User: Which surface does this minibinder cover on its target, the minor tail protein from Godonkavirus?

Target: MIVELNRLDVRYVDDIIEMQGPRWYQDRDGDIWQTRLVDGNVQVRMIRQTGKWYSNDTPWHAISEWLDDSARHRRYAPYVVVRSLPEDTPEWLHTNFRKTIAYLQGE

Starting binder: SSFLDIIKRMNDEDIDEFMEFSVNYLSADTAEEKKAVLEATIANAKSPVVREFAQKMYDFLFGGGGSENPAQDAADLARIMALIEDSFYYGAPQ

Reply: It covers a helix near the target's C-terminus, including F97, I101 and L104, along with neighbouring loops and strands around W24 and R36. Every structure and effect described here is computed, not measured.

User: Each variant edits the best design so far, the parent. Is I7L with N24Q and I84A favourable for binding?

Reply: Yes, it is predicted to be favourable, and becomes the parent. In binder helix 1, L7 keeps the backbone hydrogen bond to target Q105 and adds packing on I101 and L104. The longer Q24 in helix 2 reaches target S84, while A84 in helix 5 still meets F97. Better nonpolar packing may help, but no edit is isolated.

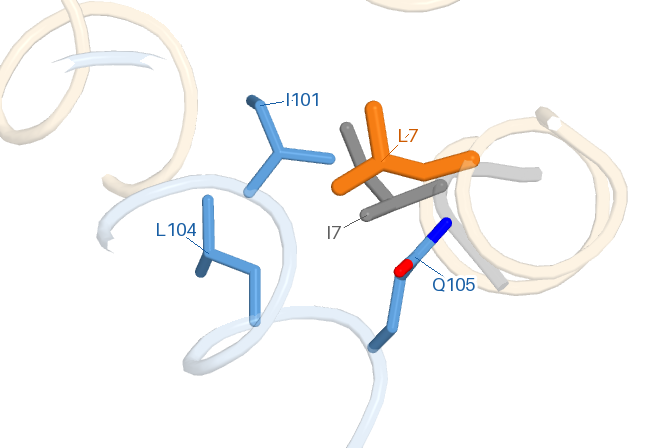
I7L beside target I101, L104 and Q105, with the old side chain gray, the new one orange and target residues blue. Each close-up shows one of several predicted models, with close polar atoms joined by dashes; a bond that most other predictions lack is treated as absent in the text.

User: True or false: F21I, K46N and Y89F make a weaker binder.

Reply: True, it is predicted to be weaker. Binder positions 21 and 46 have no steady target contact either way. In helix 5, F89 still lies against target P22, R23 and W24, but tyrosine's hydrogen bond to W24 and a backbone bond to R36 disappear. The missing hydroxyl is a plausible cause.

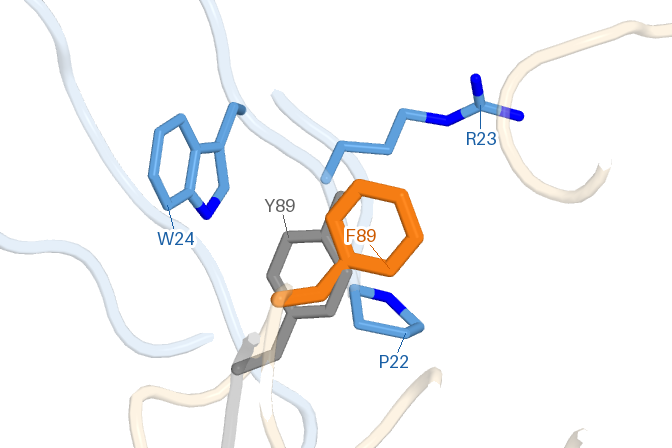
Y89F with target P22, R23 and W24, the old binder overlaid on the new pose.

User: Gain, loss or no change from T41M and E85R?

Reply: No real change is predicted, so the parent stays. M41 in binder helix 3 reaches target I2, and position 85 in helix 5 rests on P22 despite the charge reversal. New contacts with target V3 may offset losses at F97, R36 and L37.

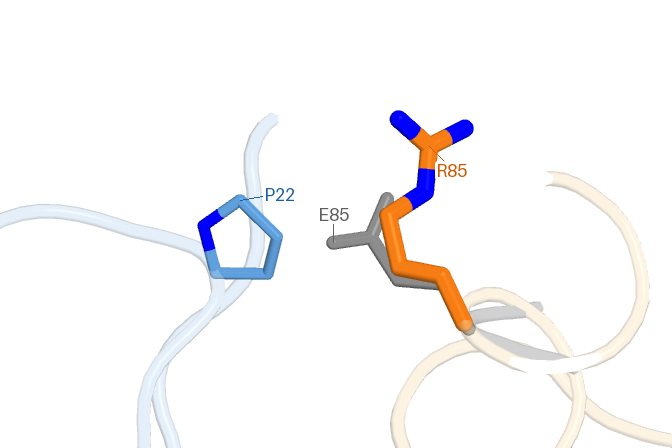
E85R beside target P22.

User: Do L7K, E39D and Y90R weaken binding?

Reply: Yes, severely, by prediction, leaving no reliable pose. In the parent, binder L7 touches target I101 and L104, E39 in helix 3 pairs with R7, and Y90 in helix 5 lies on R36 and L37. The edits put a charge at a nonpolar contact, shorten an acid and bring arginine beside arginine. Any could be responsible.

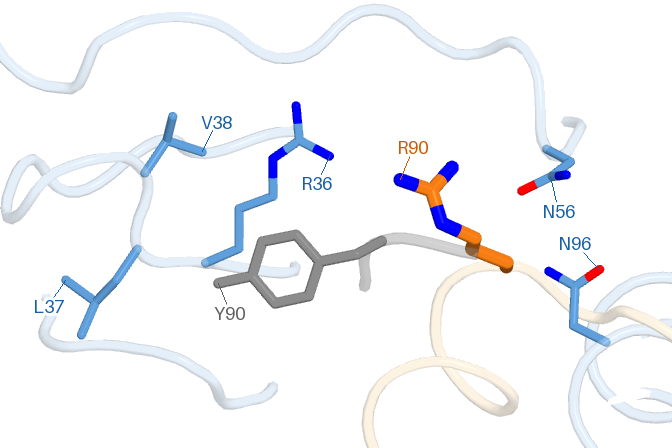
Y90R near target R36 and L37, the variant overlaid on the parent's pose.

User: How would A28K and L83I change the interaction?

Reply: They would be expected to weaken it greatly. K28, in the loop after binder helix 2, brings positive charge near target R83, whose backbone bond with binder S27 is lost. In helix 5, the branched I83 keeps target L104 but trades Y103 for T100. Repulsion and altered packing may both contribute.

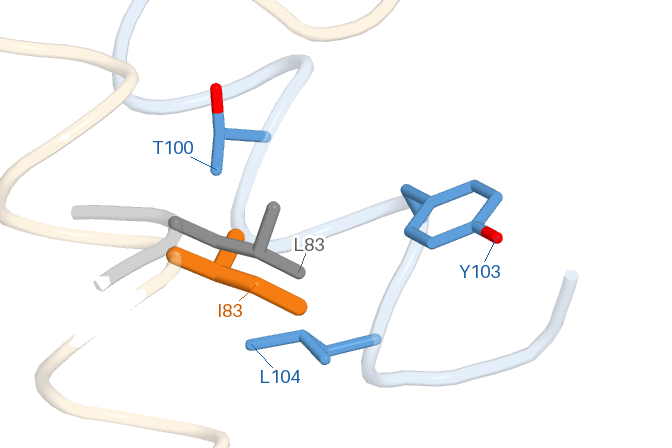
L83I with target T100, Y103 and L104.

User: Is I80L with E85D a favourable change?

Reply: No, it is predicted to be strongly unfavourable. Both helix 5 positions keep their target partners, L104 and P22 respectively. Binder S27 and S87 lose packing on target R83 and N96, but the contacts hardly explain so large a drop.

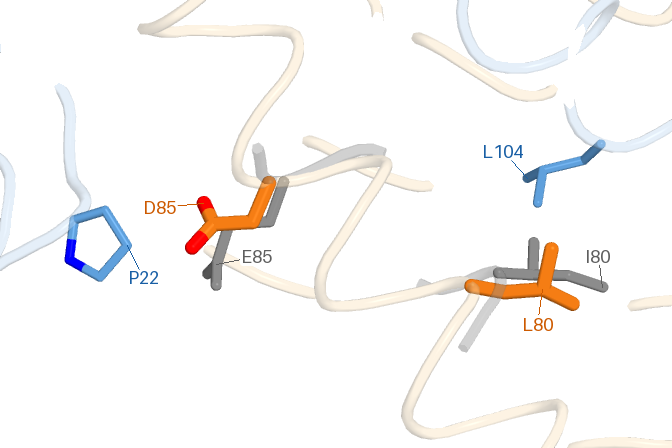
I80L and E85D with target L104 and P22.

User: True or false: S22F and A40S weaken the binder's hold.

Reply: True, the modelled hold is weaker. Position 22 in helix 2 meets target F97 with either side chain, while position 40 in helix 3 loses a faint touch on L5. Binder M19 leaves target L85 and S27 loses its bond to R83, so the bulky ring may displace its neighbours.

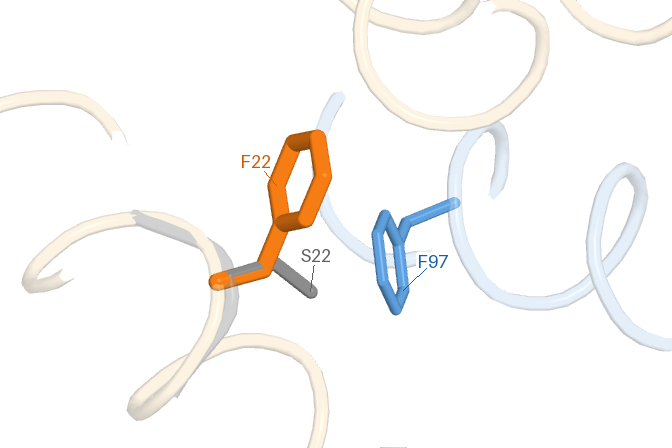
S22F beside target F97, the old binder overlaid on the new pose.

User: Gain, loss or no change from L7W and I15M?

Reply: A large predicted loss, with no dependable placement of the binder. The parent's L7 and its helix 2 residue I15 both contact target I101, and I15 also meets F97 and R98. A large ring and a longer chain may fit poorly against this helix.

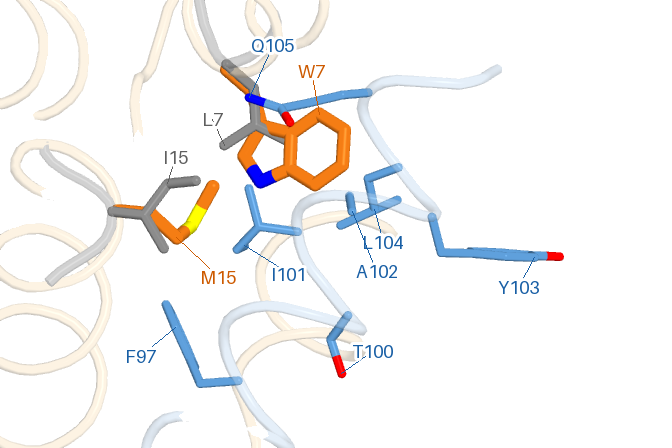
L7W and I15M near target F97, I101 and L104, the variant overlaid on the parent's pose.

User: Do S27A and A40Q weaken binding?

Reply: No, they are predicted to strengthen it, and both carry forward. A27 in helix 2 keeps serine's packing and backbone bond with target R83, neither of which needs a hydroxyl. Q40 finds no steady partner, and binder F88 gains target W24. Alanine's preference for helices might help, though the contacts leave the cause unclear.

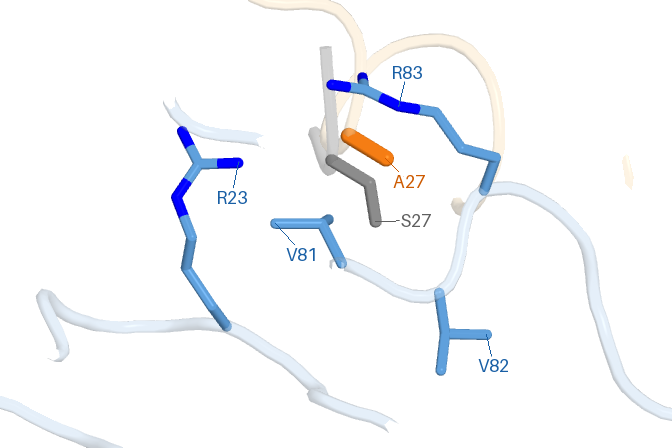
S27A with target R23, V82 and R83.

User: How would L7M and Q94M change the interaction?

Reply: They would weaken it, according to the prediction. Binder M7 keeps target I101 and the Q105 backbone bond but loses L104, suggesting that leucine's shape fits better. The binder's terminal residue 94 only grazes target Y103 in either form.

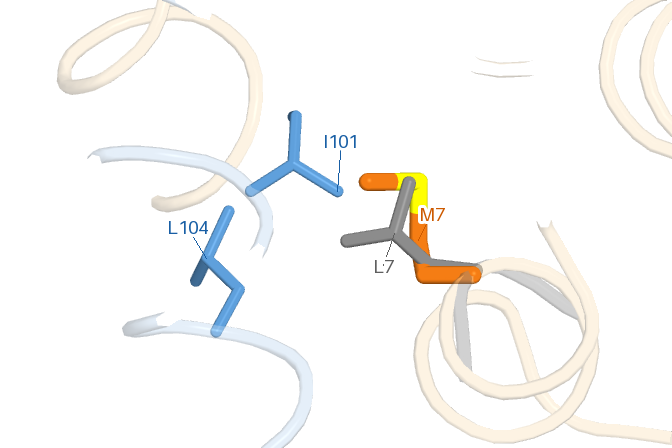
L7M beside target I101 and L104.

User: Is M19F with A28P favourable?

Reply: No, the prediction is unfavourable. F19 in helix 2 touches the same target residues as methionine: L85, L93, H94 and F97. Proline restricts the loop backbone, which may explain why neighbouring binder A27 loses its bond to target R83. Bonds to target R36 and L37 also disappear.

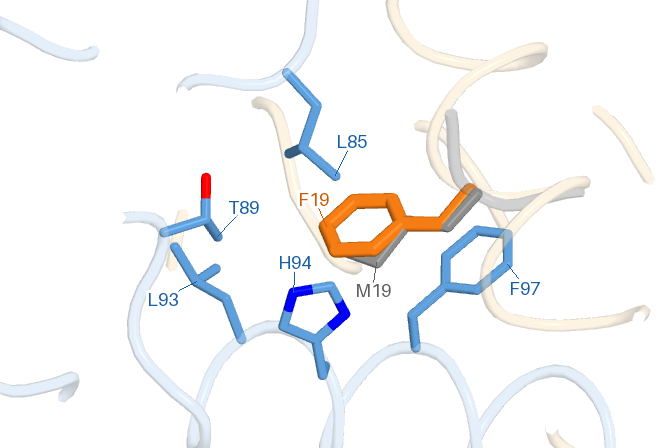
M19F among target L85, L93, H94 and F97.

User: True or false: E20R and E85L make a weaker binder.

Reply: True, in the model. R20 in helix 2 keeps its packing on target L85 and adds hydrogen bonds to the backbone of L85 and P86. Binder position 85 still meets target P22. However, binder V23 and F88 lose target S84 and W24, so the added bonds may come at a cost in packing.

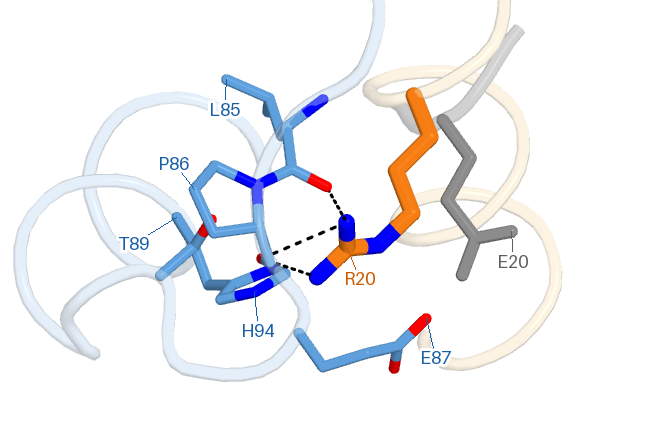
E20R near target L85 and P86.

User: Gain, loss or no change from K8N, I15W and P93Q?

Reply: A large computed loss, and the pose becomes uncertain. In the parent, helix 1's K8 rests on target Q105, I15 on F97, R98 and I101, and P93 in the binder's tail on T100 and Y103. Tryptophan may crowd position 15, but all three contacts are edited together.

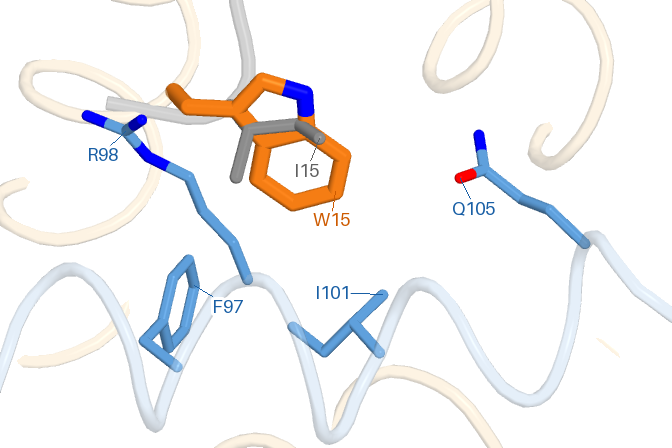
I15W with target F97, R98 and I101.

User: Do A84G, F88Y and P93F weaken binding?

Reply: Yes, the predicted weakening is large, and the binder shifts. G84 leaves target F97. Y88, also in helix 5, loses phenylalanine's packing on target W24 and F97 and its backbone bond to Q34. F93 keeps target Y103 but swaps T100 for K99. Glycine may loosen the helix, and the added hydroxyl may suit a nonpolar contact poorly.

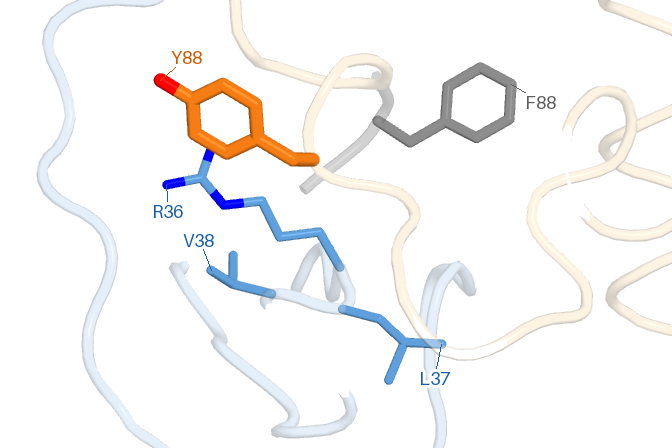
F88Y near target R36, L37 and V38, the old binder overlaid on the new pose.

User: How would V23F and Q40A change the interaction?

Reply: They would be expected to strengthen it, making this the parent. In helix 2, valine reaches only target S84 and L85, whereas F23 also covers W24, V82 and R83. The restored A40 sits against target V3, and binder Q24 gains a hydrogen bond to S84. The ring probably fills available space, though alanine may share the credit.

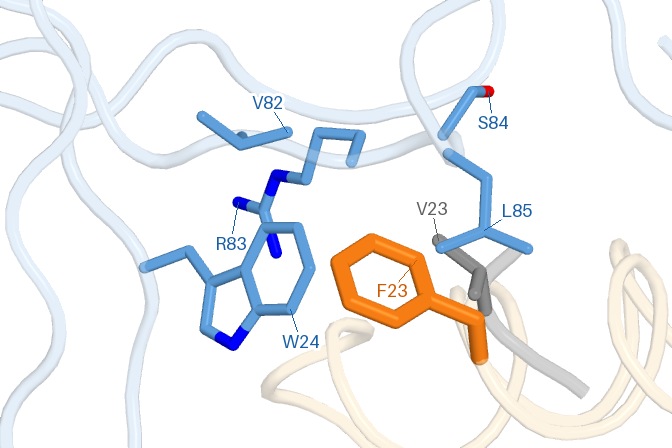
V23F with target W24, V82, R83, S84 and L85.

User: Is V37I with L83K favourable?

Reply: No, it is predicted to be very unfavourable, with no trustworthy pose. The parent's V37 in helix 3 touches target V3, and its L83 lies on Y103 and L104. Putting a charge into that hydrophobic contact seems likelier to hurt than enlarging valine slightly.

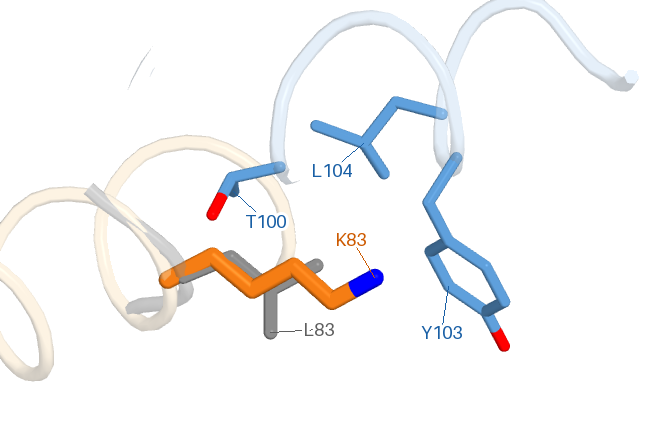
L83K near target T100, Y103 and L104, the variant overlaid on the parent's pose.

User: True or false: M19W, Q24M and V37M weaken binding.

Reply: True, binding is predicted to weaken. W19 adds target T89 to methionine's contacts. But M24, lacking glutamine's amide, loses the hydrogen bonds to target S84 and the V3 backbone, and M37 leaves V3. Loosening the hold on the target's N-terminus may outweigh the extra packing.

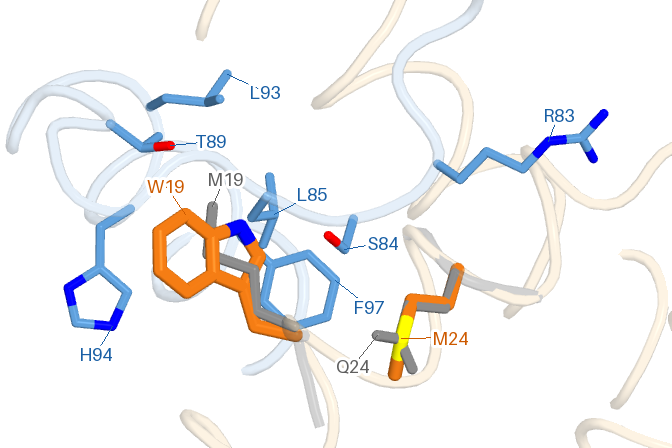
M19W and Q24M with target S84, L85, T89, L93, H94 and F97.

User: Gain, loss or no change from M10F, I15V and M19F?

Reply: A predicted loss. F10, in the loop after helix 1, keeps the backbone bond to target Q105, and V15 and F19 keep their partners. Binder E85 loses target P22, and F88 loses its bond to Q34. A subtly poorer fit is possible, but the contacts don't identify the cause.

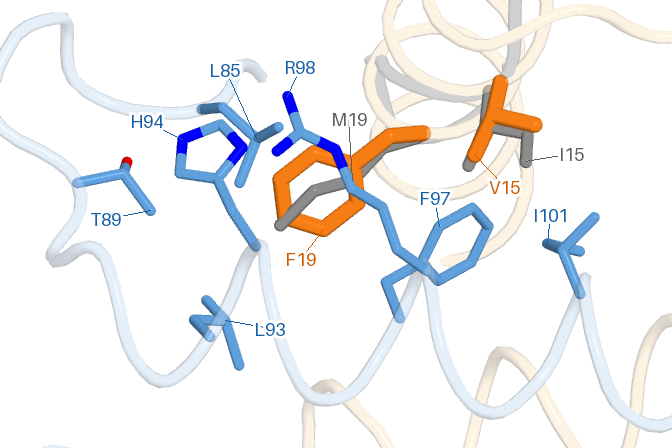
M19F and I15V with target L85, L93, H94, F97, R98 and I101.

User: Do E17D, A40H and E85A weaken binding?

Reply: No, predicted binding looks unaffected, and the parent stays. D17 in helix 2 gives up a faint touch on target I2, H40 meets L5 instead of V3, and A85 leaves P22. Binder E39 also loses its salt bridge to target R7. These contacts appear dispensable in this combination.

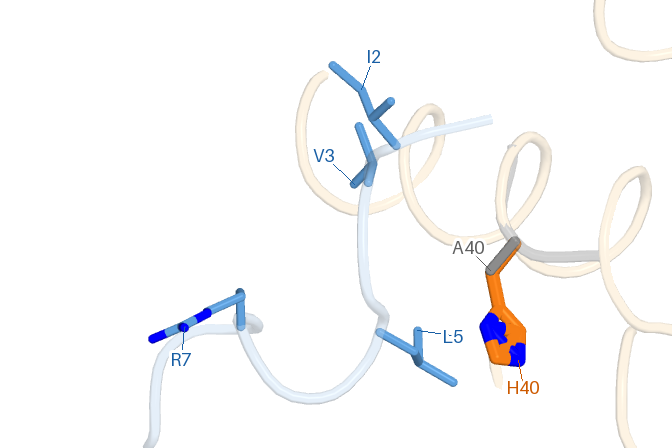
A40H with target I2, V3, L5 and R7.

User: Which design is best overall?

Reply: The one carrying I7L, V23F, N24Q, S27A and I84A, with position 40 back at alanine. It is predicted to bind far better than the start, with a confidently modelled interface.

Final binder: SSFLDILKRMNDEDIDEFMEFSFQYLAADTAEEKKAVLEATIANAKSPVVREFAQKMYDFLFGGGGSENPAQDAADLARIMALAEDSFYYGAPQ

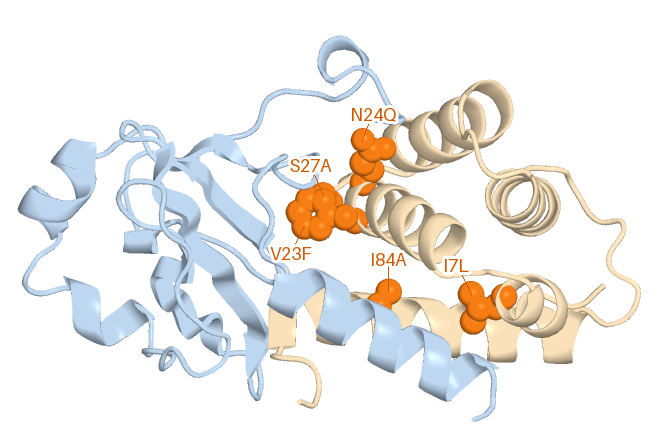
The final complex, with the target pale blue, the binder pale orange and side chains that differ from the start as orange spheres.

User: What does this target want from a binder?

Reply: The predictions favour nonpolar side chains along the target helix bearing F97, I101 and L104: leucine at binder positions 7 and 83, isoleucine at 15 and 80, methionine at 19 and phenylalanine at 18 and 88. Against the target's V82 to L85 loop, they favour an aromatic ring at binder 23, a hydrogen-bonding glutamine at 24 and a small alanine at 27. Binder tyrosines 89 and 90 cover the target's W24 and R36 region, while acidic D29 and E33 pair with target arginines.

Since edits come in groups, the cautions are inferences. The predictions disfavour charge at binder 7 or 83, tryptophan at 7 or 15, bulky rings at 19 or 22, lysine or proline at 28 and glycine at 84. Positions 40 and 85 tolerate some variety, but aspartate at 85 belongs to a much poorer variant, so even conservative edits need checking.